# Minibinder design against an Actinomycetes TlpA family disulfide reductase

The target is a TlpA family protein disulfide reductase from Actinomycetes.

Target sequence: MLSGCATTESDPGEGVEAGYVSGDGSIETWAPADRGEPVELAGTTYEDDQVDLTDWRGDVVVVNFWYAACPPCRAEAPDLAAVAEDYTDEGVHLLGVNHTDDAGTALAFERSFDVPYPSLNDTDAEGVAAMQGVVPLRAMPSTVVLDTEGRVSGRIIGQVQPATLRALIDDTLAEAA

Starting minibinder sequence: SLYEKYFNPFLDKEIFNLVLEFFKDEGLEVTDNLKKQIEELTPEERKQFFEGEFVEWLKKKEQ

The two are predicted to dock like this:
């Protein structure tokens, strides 16, 4: 009698089609069969640490594109920090990508908002290029969710609503369960 | 509207300089890149900034 309960949905992903596009196009998700190739991205953080997304296969990855003077980036920063803390030890990594700010500026932003995750110092815009076709080149902020195989499962253009991001992360995690 | 006037740095040099002071107080270096990023903000981004962080910063600056 409970056959309809197998598709417990929130925004996005409601209904039998897993893919979703919001009315203004700012939120889009892809069913696993419709996802592209795994995203390849590696680089150096502003603290001079190395990050390679292939080391995080098996986990969900949230990639956030930002710059320090960006008002909606600044407005969402506390929400992203809270999301990162809530998913500690849940198989979720957050990674910022910043292709415009020098280290002094980016680190000042990270200290100001208590950002608990690293950002790539993306001087050559390789992180931006890796998301070509998913996010517009100059859409800041943008947030991309990668599934456990490193494929784009969803993206948000513009300031994150934390409930939306949590729903995307949870749906993506549930696929691997 | 009033925020469009104050968000347009080509029309009000004093407002633009106060915005630069805001970002300097936040620890950002005032570079040509920063100035360009501020100048390229959309009307919606300007409104969000001026009605949020900037007005709160001005209140603190006055005290």
């Amino acid at each position: 009698m409970l056959s309809g309960c197998a598709t417990t949905e929130s925004d996005p992903g409601e209904g039998v089609e897993a893919g979703y596009v919001s009315g203004d196009g700012s939120i889009e998700t892809w069913a696993p069969a419709d996802r592209g190739e795994p995203v390849e991205l590696a680089g150096t953080t502003y603290e001079d640490d190395q990050v390679d997304l292939t080391d995080w296969r098996g986990d969900v990855v949230v990639v956030n594109f930002w710059y320090a003077a960006c008002p909606p980036c600044r407005a969402e920063a506390p929400d992203l920090a809270a999301v990162a803390e809530d998913y500690t030890d849940e198989g979720v990594h957050l990674l910022g990508v910043n292709h415009t700010d020098d280290a002094g500026t980016a680190l000042a932003f990270e200290r100001s908002f208590d950002v608990p995750y690293p950002s790539l110092n993306d001087t050559d815009a390789e992180g931006v290029a890796a998301m070509q076709g998913v996010v517009p080149l100059r859409a800041m902020p943008s947030t991309v969710v990668l599934d456990t195989e490193g494929r784009v499962s969803g993206r948000i253009i513009g300031q994150v609503q934390p409930a939306t991001l949590r729903a995307l992360i949870d749906d993506t995690l549930a696929e691997a369960a | 509207s009033l925020y469009e006037k104050y968000f347009n740095p080509f029309l009000d040099k004093e407002i633009f300089n106060l915005v630069l002071e805001f970002f300097k107080d936040e620890g950002l270096e005032v570079t040509d890149n920063l100035k360009k990023q501020i100048e390229e903000l959309t009307p919606e981004e300007r409104k969000q900034f001026f009605e949020g962080e900037f007005v709160e910063w001005l209140k603190k600056k006055e005290q």

Every structure described here, and every gain, loss or lack of change in binding, is a computational estimate rather than a measurement.

## 1. Glu26Lys

Glu26, in helix 2 of the binder, forms a salt bridge with target Arg74 and a hydrogen bond to target Ser112. Replacing it with lysine is predicted to be severely damaging, and the starting design remains the best design so far.

The variant has no reliable bound structure. Charge reversal probably contributes, since it removes the salt bridge and brings a positive group toward the arginine.

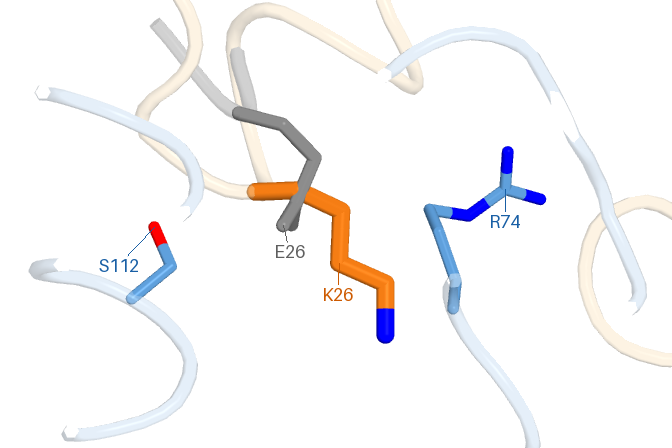
Glu26Lys beside target Arg74 and Ser112, with the old side chain in gray, the new one in orange and target residues in blue. Here and below, any dashes link polar atoms that lie close in one sampled model; some don't hold up in repeat predictions, and the text doesn't count them.

## 2. Phe23Gln and Leu41Tyr

Binder Phe23, in helix 2, rests against target Ala69 and Arg74, while Leu41, in a binder loop, lies against target Pro71. With both substitutions, predicted binding is greatly reduced, so the pair is dropped.

The complex cannot be modelled with confidence. Glutamine gives up a broad nonpolar ring and tyrosine adds bulk, but this design cannot separate the two effects.

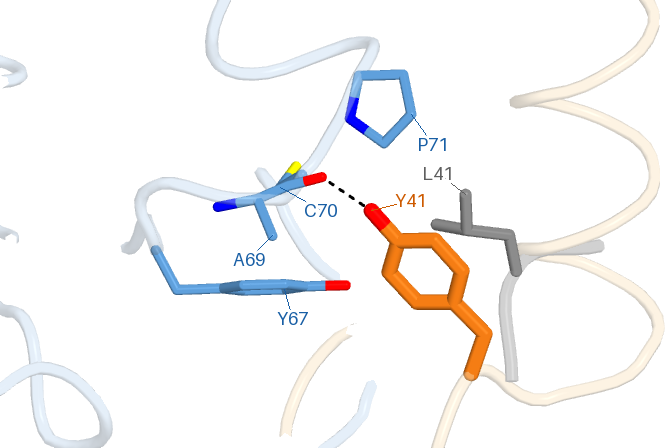
Leu41Tyr with target Tyr67, Ala69, Cys70 and Pro71.

## 3. Leu28Tyr

Leu28 sits in the loop after binder helix 2 and touches target Ala68 and Thr105. The tyrosine variant is expected to be a much weaker binder and is not kept.

No dependable binding arrangement emerges. A long, rigid aromatic side chain may be too large for the space between these small target residues.

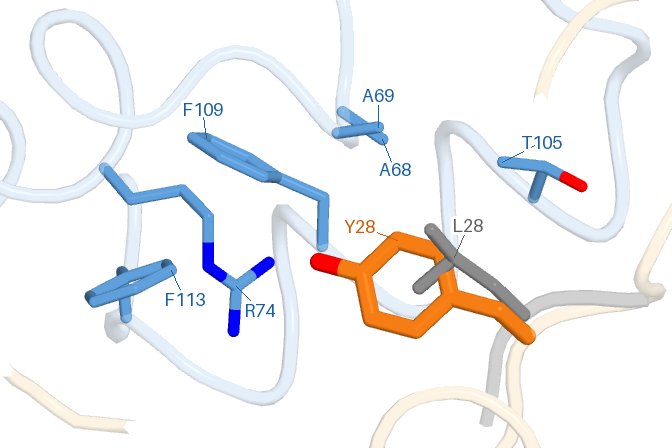
Leu28Tyr with target Ala68, Ala69, Thr105 and Phe109.

## 4. Gly27Ile

Gly27, in the same binder loop, only grazes target Ala108. Isoleucine here is predicted to be deleterious, and the glycine stays.

The variant's placement on the target is uncertain, and so slight an original contact explains little. Glycine can adopt backbone angles that are unfavorable for isoleucine, so the cost may lie in the shape of the loop.

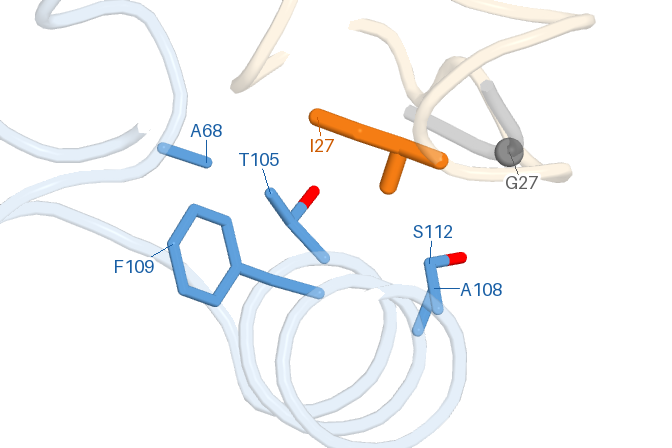
Gly27Ile near target Thr105, Ala108, Phe109 and Ser112.

## 5. Leu41Asn and Glu53Arg

Binder Leu41 contacts target Pro71. Glu53, in binder helix 4, lies along target Arg74 and forms a salt bridge with it. Together, the substitutions are predicted to be highly damaging, and neither is retained.

The modelled complex is unreliable. Asparagine offers the proline less nonpolar surface, and the new arginine could repel target Arg74. Either or both may be responsible.

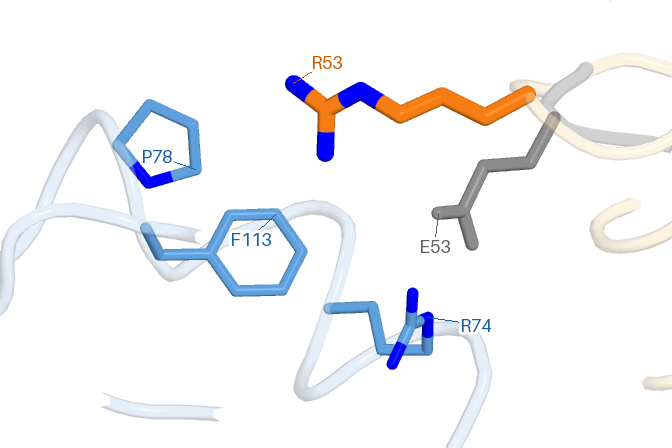
Glu53Arg with target Arg74, Pro78 and Phe113.

## 6. Phe49Asp

Phe49, in binder helix 4, sets its ring against target Pro71. Predicted binding is sharply reduced with aspartate, leaving the starting design in place.

No convincing bound structure is found. Aromatic rings pair well with proline, whereas a short, charged side chain probably loses that contact and is costly to shield from water.

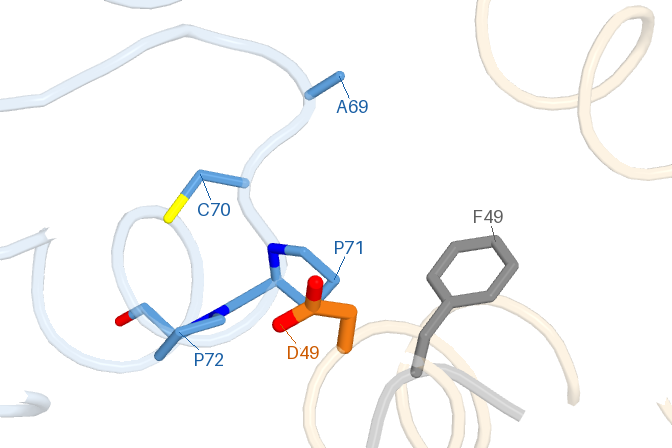
Phe49Asp with target Ala69, Cys70, Pro71 and Pro72.

## 7. Leu28Ile

Binder Leu28, which touches target Ala68 and Thr105, becomes its isomer isoleucine. The substitution is predicted to be advantageous, and this becomes the best design so far.

Ile28 keeps the contact with target Thr105 but not the one with Ala68, and binder Glu26 now nestles against target Ser112. Isoleucine branches closer to the backbone, at the beta carbon, which may seat the loop and the adjoining helix end more comfortably.

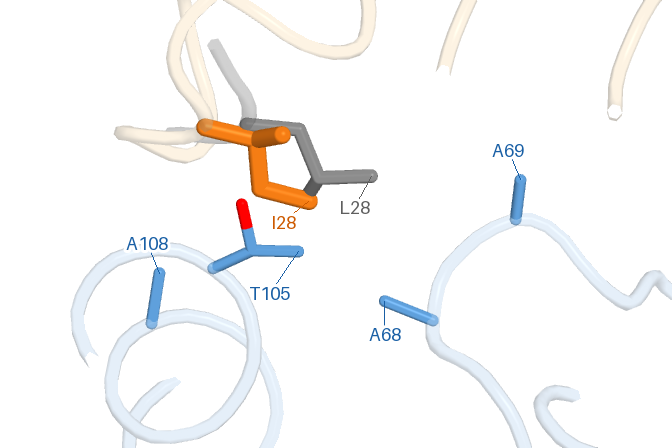
Leu28Ile with target Ala68, Ala69, Thr105 and Ala108.

## 8. Gln37His

Gln37, in binder helix 3, leans on target Tyr67 and hydrogen-bonds to target Thr100. The histidine variant is expected to be a stronger binder, so His37 is carried forward alongside Ile28.

His37 preserves both interactions and also presses against target Thr100. Its ring probably suits this partly aromatic, partly polar site by combining a flat face with hydrogen-bonding nitrogens.

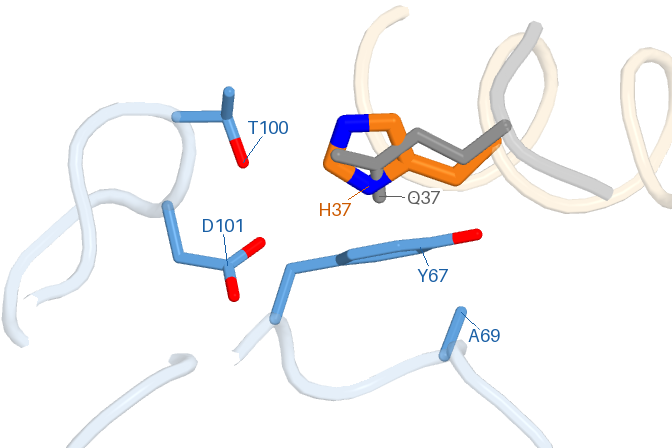
Gln37His with target Tyr67, Ala69, Thr100 and Asp101.

## 9. Glu26Met and Glu53Pro

Binder Glu26 and Glu53 both form salt bridges with target Arg74, and Glu26 also touches and hydrogen-bonds to target Ser112. This pair of substitutions is predicted to be strongly deleterious and is discarded.

The binder has no well-defined position on the target. Neither replacement can pair with the arginine's charge, and proline may also distort binder helix 4, so the cause cannot be assigned to one position.

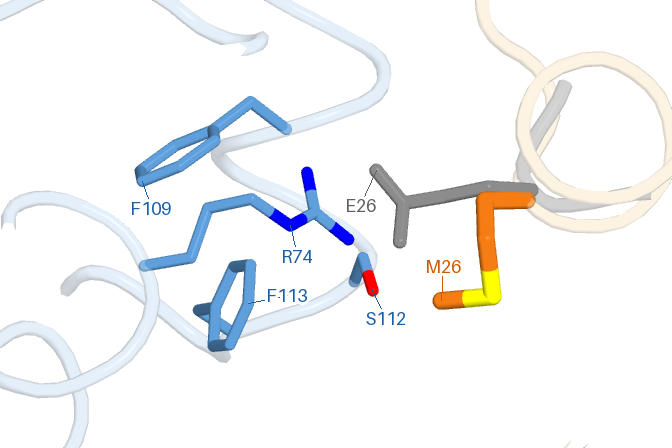
Glu26Met with target Arg74, Phe109, Ser112 and Phe113.

## 10. His37Glu

Binder His37 lies against target Tyr67 and Thr100 and hydrogen-bonds to the threonine. With glutamate, predicted binding is greatly reduced, so histidine is retained.

The resulting complex is too uncertain to assign contacts. Glutamine is similar in size and fares much better, which points to charge rather than just the missing ring. Nearby target Asp101 may repel a carboxylate.

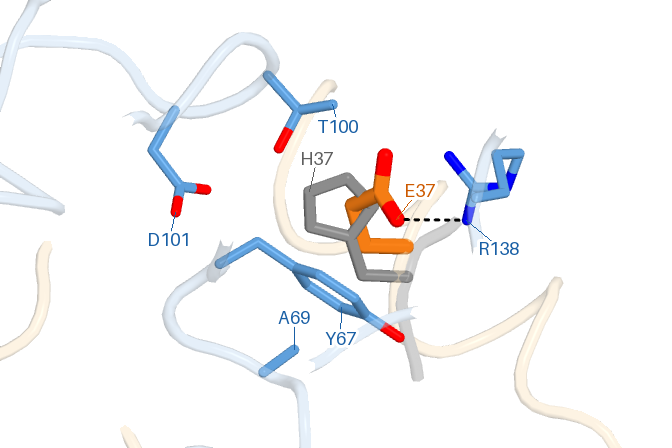
His37Glu with target Tyr67, Thr100, Asp101 and Arg138.

## 11. Phe23Met and Ile28Thr

Binder Phe23 contacts target Ala69 and Arg74, and binder Ile28 contacts target Thr105. The double variant is expected to be a far weaker binder and is set aside.

It yields no trustworthy bound model. Methionine trades a flat ring for a flexible chain, while threonine makes the loop residue smaller and more polar. This design alone does not show which matters.

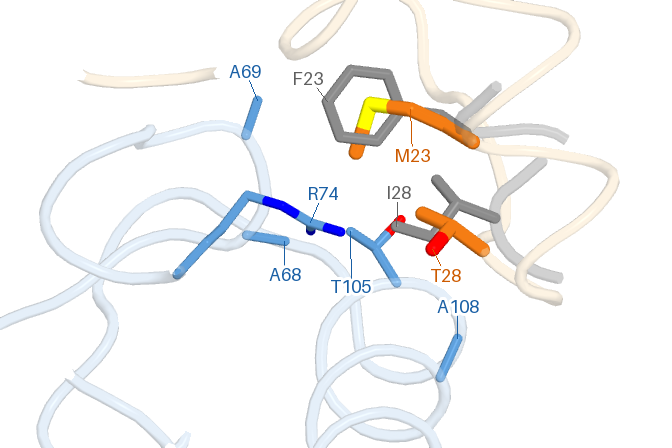
Phe23Met and Ile28Thr with target Ala68, Ala69, Arg74 and Thr105.

## 12. Ile28Thr

Here only binder Ile28, next to target Thr105, is replaced. Threonine is predicted to be tolerated, with binding essentially unchanged, and the best design so far keeps Ile28.

Thr28 still touches target Thr105. Binder Thr31 and His37 gain hydrogen bonds to target Asp102 and Asp101, respectively, while binder Phe23 loses contact with target Arg74. Threonine shares isoleucine's beta branch, suggesting that shape matters more than hydrophobicity here. The result also implicates Phe23Met, alone or in combination, in the loss in design 11.

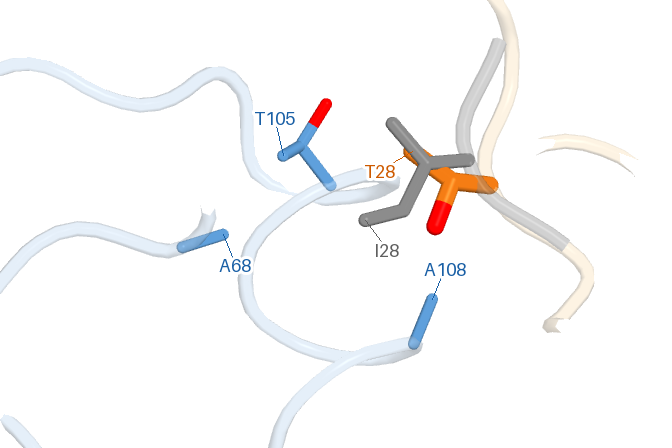
Ile28Thr with target Ala68, Thr105 and Ala108.

## 13. Glu53Tyr

Binder Glu53 runs alongside target Arg74 and pairs with its charge. Tyrosine is predicted to be very damaging and is not adopted.

The binder docks differently, with Tyr53 against target Ala69 and Pro71 instead of Arg74. The salt bridge may help hold the original orientation, and the new ring contacts do not appear to compensate for its loss.

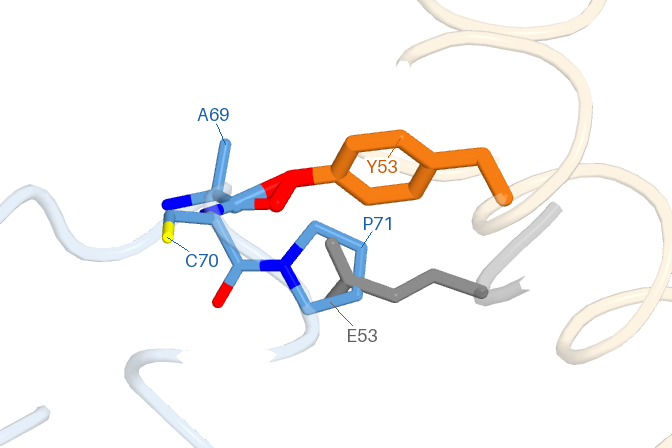
Glu53Tyr with target Ala69, Cys70 and Pro71.

## 14. Asn33His and Glu53Gln

Asn33, in binder helix 3, hydrogen-bonds to the backbone of target Thr100, and binder Glu53 forms its salt bridge with target Arg74. Predicted binding is heavily reduced when both are replaced, so the best design so far stands.

No bound arrangement is predicted with confidence. Glutamine keeps glutamate's shape without its charge, and histidine may not fit the backbone hydrogen bond. Their separate contributions are unknown.

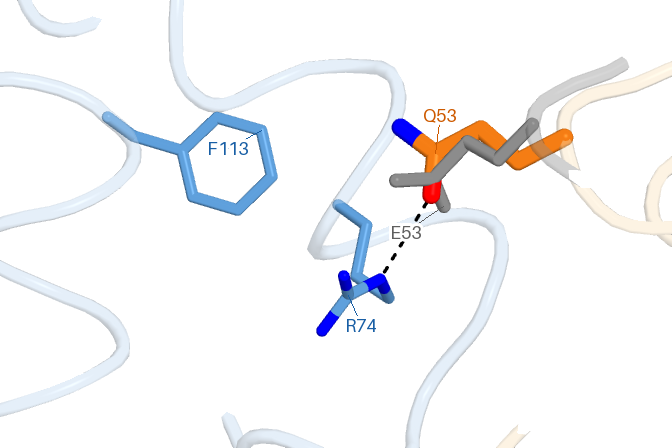
Glu53Gln with target Arg74 and Phe113.

## 15. Leu41Tyr and Gln48Leu

Binder Leu41 touches target Pro71. Gln48, in binder helix 4, touches target Pro72 and hydrogen-bonds to target Gln159. The combination is predicted to be beneficial, and both substitutions join Ile28 and His37 in the best design so far.

Tyr41 keeps the contact with target Pro71 and adds a hydrogen bond to the backbone of target Ala69. Leu48 gives up the bond to target Gln159 but covers both prolines, while binder His37 loses its hydrogen bond to target Thr100. Fuller nonpolar coverage and the new backbone bond plausibly outweigh these losses, though neither substitution can be credited alone.

Since Tyr41 is accommodated here, Phe23Gln becomes the likelier cause of the loss in design 2, although the surrounding sequence differs.

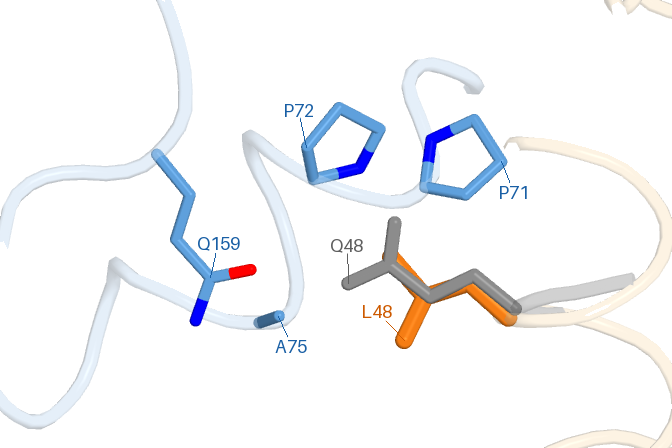
Gln48Leu with target Pro71, Pro72, Ala75 and Gln159.

## 16. Glu53Lys

Lysine reverses the charge of binder Glu53, a salt-bridge partner of target Arg74. The variant is expected to be a weaker binder, so Glu53 stays.

Lys53 leaves the arginine, hydrogen-bonding to the backbone of target Ser112 and resting on target Phe113. Elsewhere, binder Phe23, Asn33 and Glu45 lose their respective interactions with target Arg74, Thr100 and Pro72. Losing the salt bridge seems to loosen the wider interface, while lysine's flexibility and alternative contacts may limit the damage.

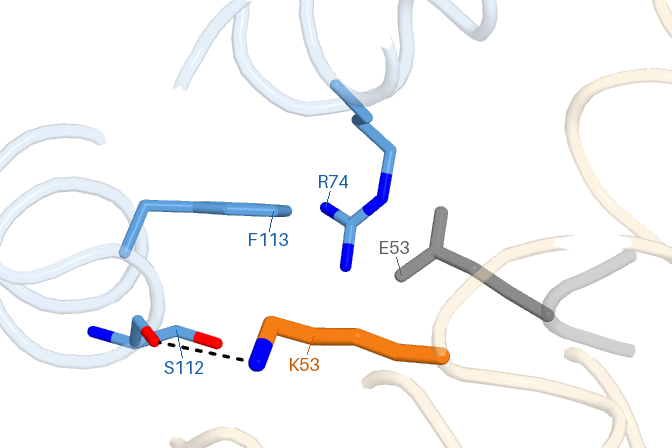
Glu53Lys with target Arg74, Ser112 and Phe113.

## 17. Phe22Leu and Phe23Ile

Both phenylalanines in this stretch of binder helix 2 lie against target Arg74, and Phe23 also reaches target Ala69. Exchanging them for aliphatic residues is predicted to be highly deleterious, and both rings are kept.

The model gives no dependable complex. Hydrophobicity alone appears insufficient, perhaps because flat aromatic faces suit arginine better, but the two positions are not tested separately.

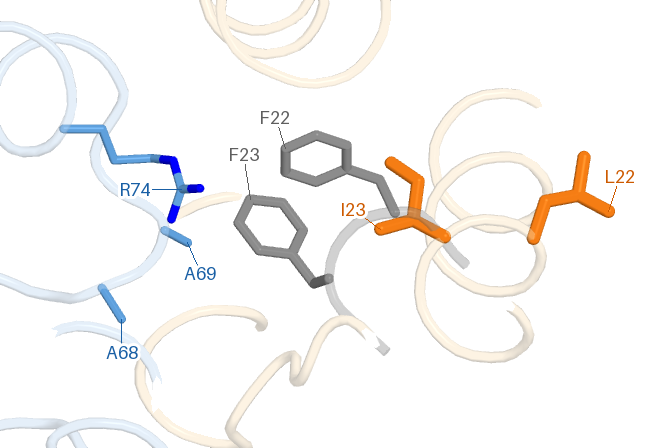
Phe22Leu and Phe23Ile with target Ala68, Ala69 and Arg74.

## 18. Glu26Tyr and Leu34Phe

Binder Glu26 forms a salt bridge with target Arg74 and touches target Ser112. Leu34, in binder helix 3, only brushes target Ala69. With aromatic residues at both positions, predicted binding is much reduced, and neither substitution is kept.

How this variant would sit on the target is unresolved. Loss of the salt bridge fits the other results at position 26, though crowding by Phe34 could also contribute.

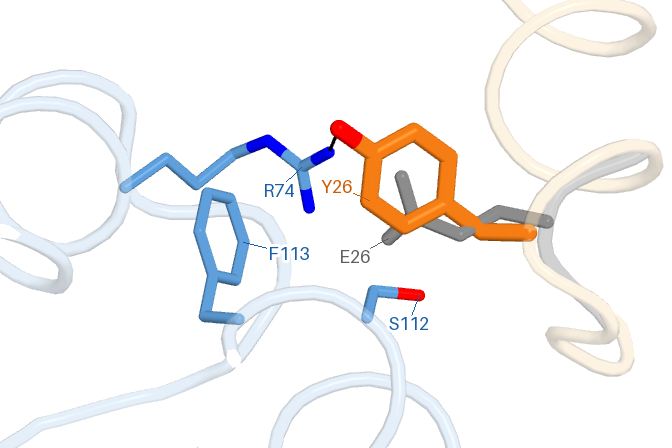
Glu26Tyr with target Arg74, Ser112 and Phe113.

## Final design and what the target favors

The best design overall is design 15, which carries Leu28Ile, Gln37His, Leu41Tyr and Gln48Leu. Its interface is modelled with confidence, and it is expected to be a much stronger binder than the starting design.

Final sequence: SLYEKYFNPFLDKEIFNLVLEFFKDEGIEVTDNLKKHIEEYTPEERKLFFEGEFVEWLKKKEQ

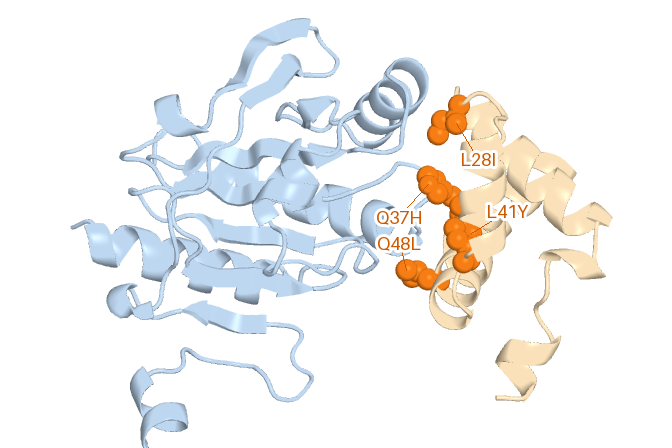
The whole final complex, with the target in pale blue, the binder in pale orange and side chains that differ from the start as orange spheres.

The predictions favor surrounding target Arg74 with acidic and aromatic side chains: Glu26 and Glu53 for salt bridges, and Phe22 and Phe23 for packing. Every design that replaces either glutamate or Phe23 has reduced predicted binding, although the evidence for the helix 2 rings comes only from paired substitutions.

Target Pro71 and Pro72 appear to favor nonpolar cover, supplied by binder Tyr41, Leu48 and Phe49, with Glu45 also lying against them. Binder Tyr41 and Asn33 add hydrogen bonds to the target backbone at Ala69 and Thr100, respectively. Histidine is the preferred residue tried at binder position 37, against target Tyr67. Position 28 favors a compact, beta-branched side chain, isoleucine or threonine, against target Thr105.

The predictions argue against neutralizing or reversing the charges facing target Arg74, placing acidic residues at binder positions 37 or 49, and adding bulk to the binder loop with isoleucine at 27 or tyrosine at 28.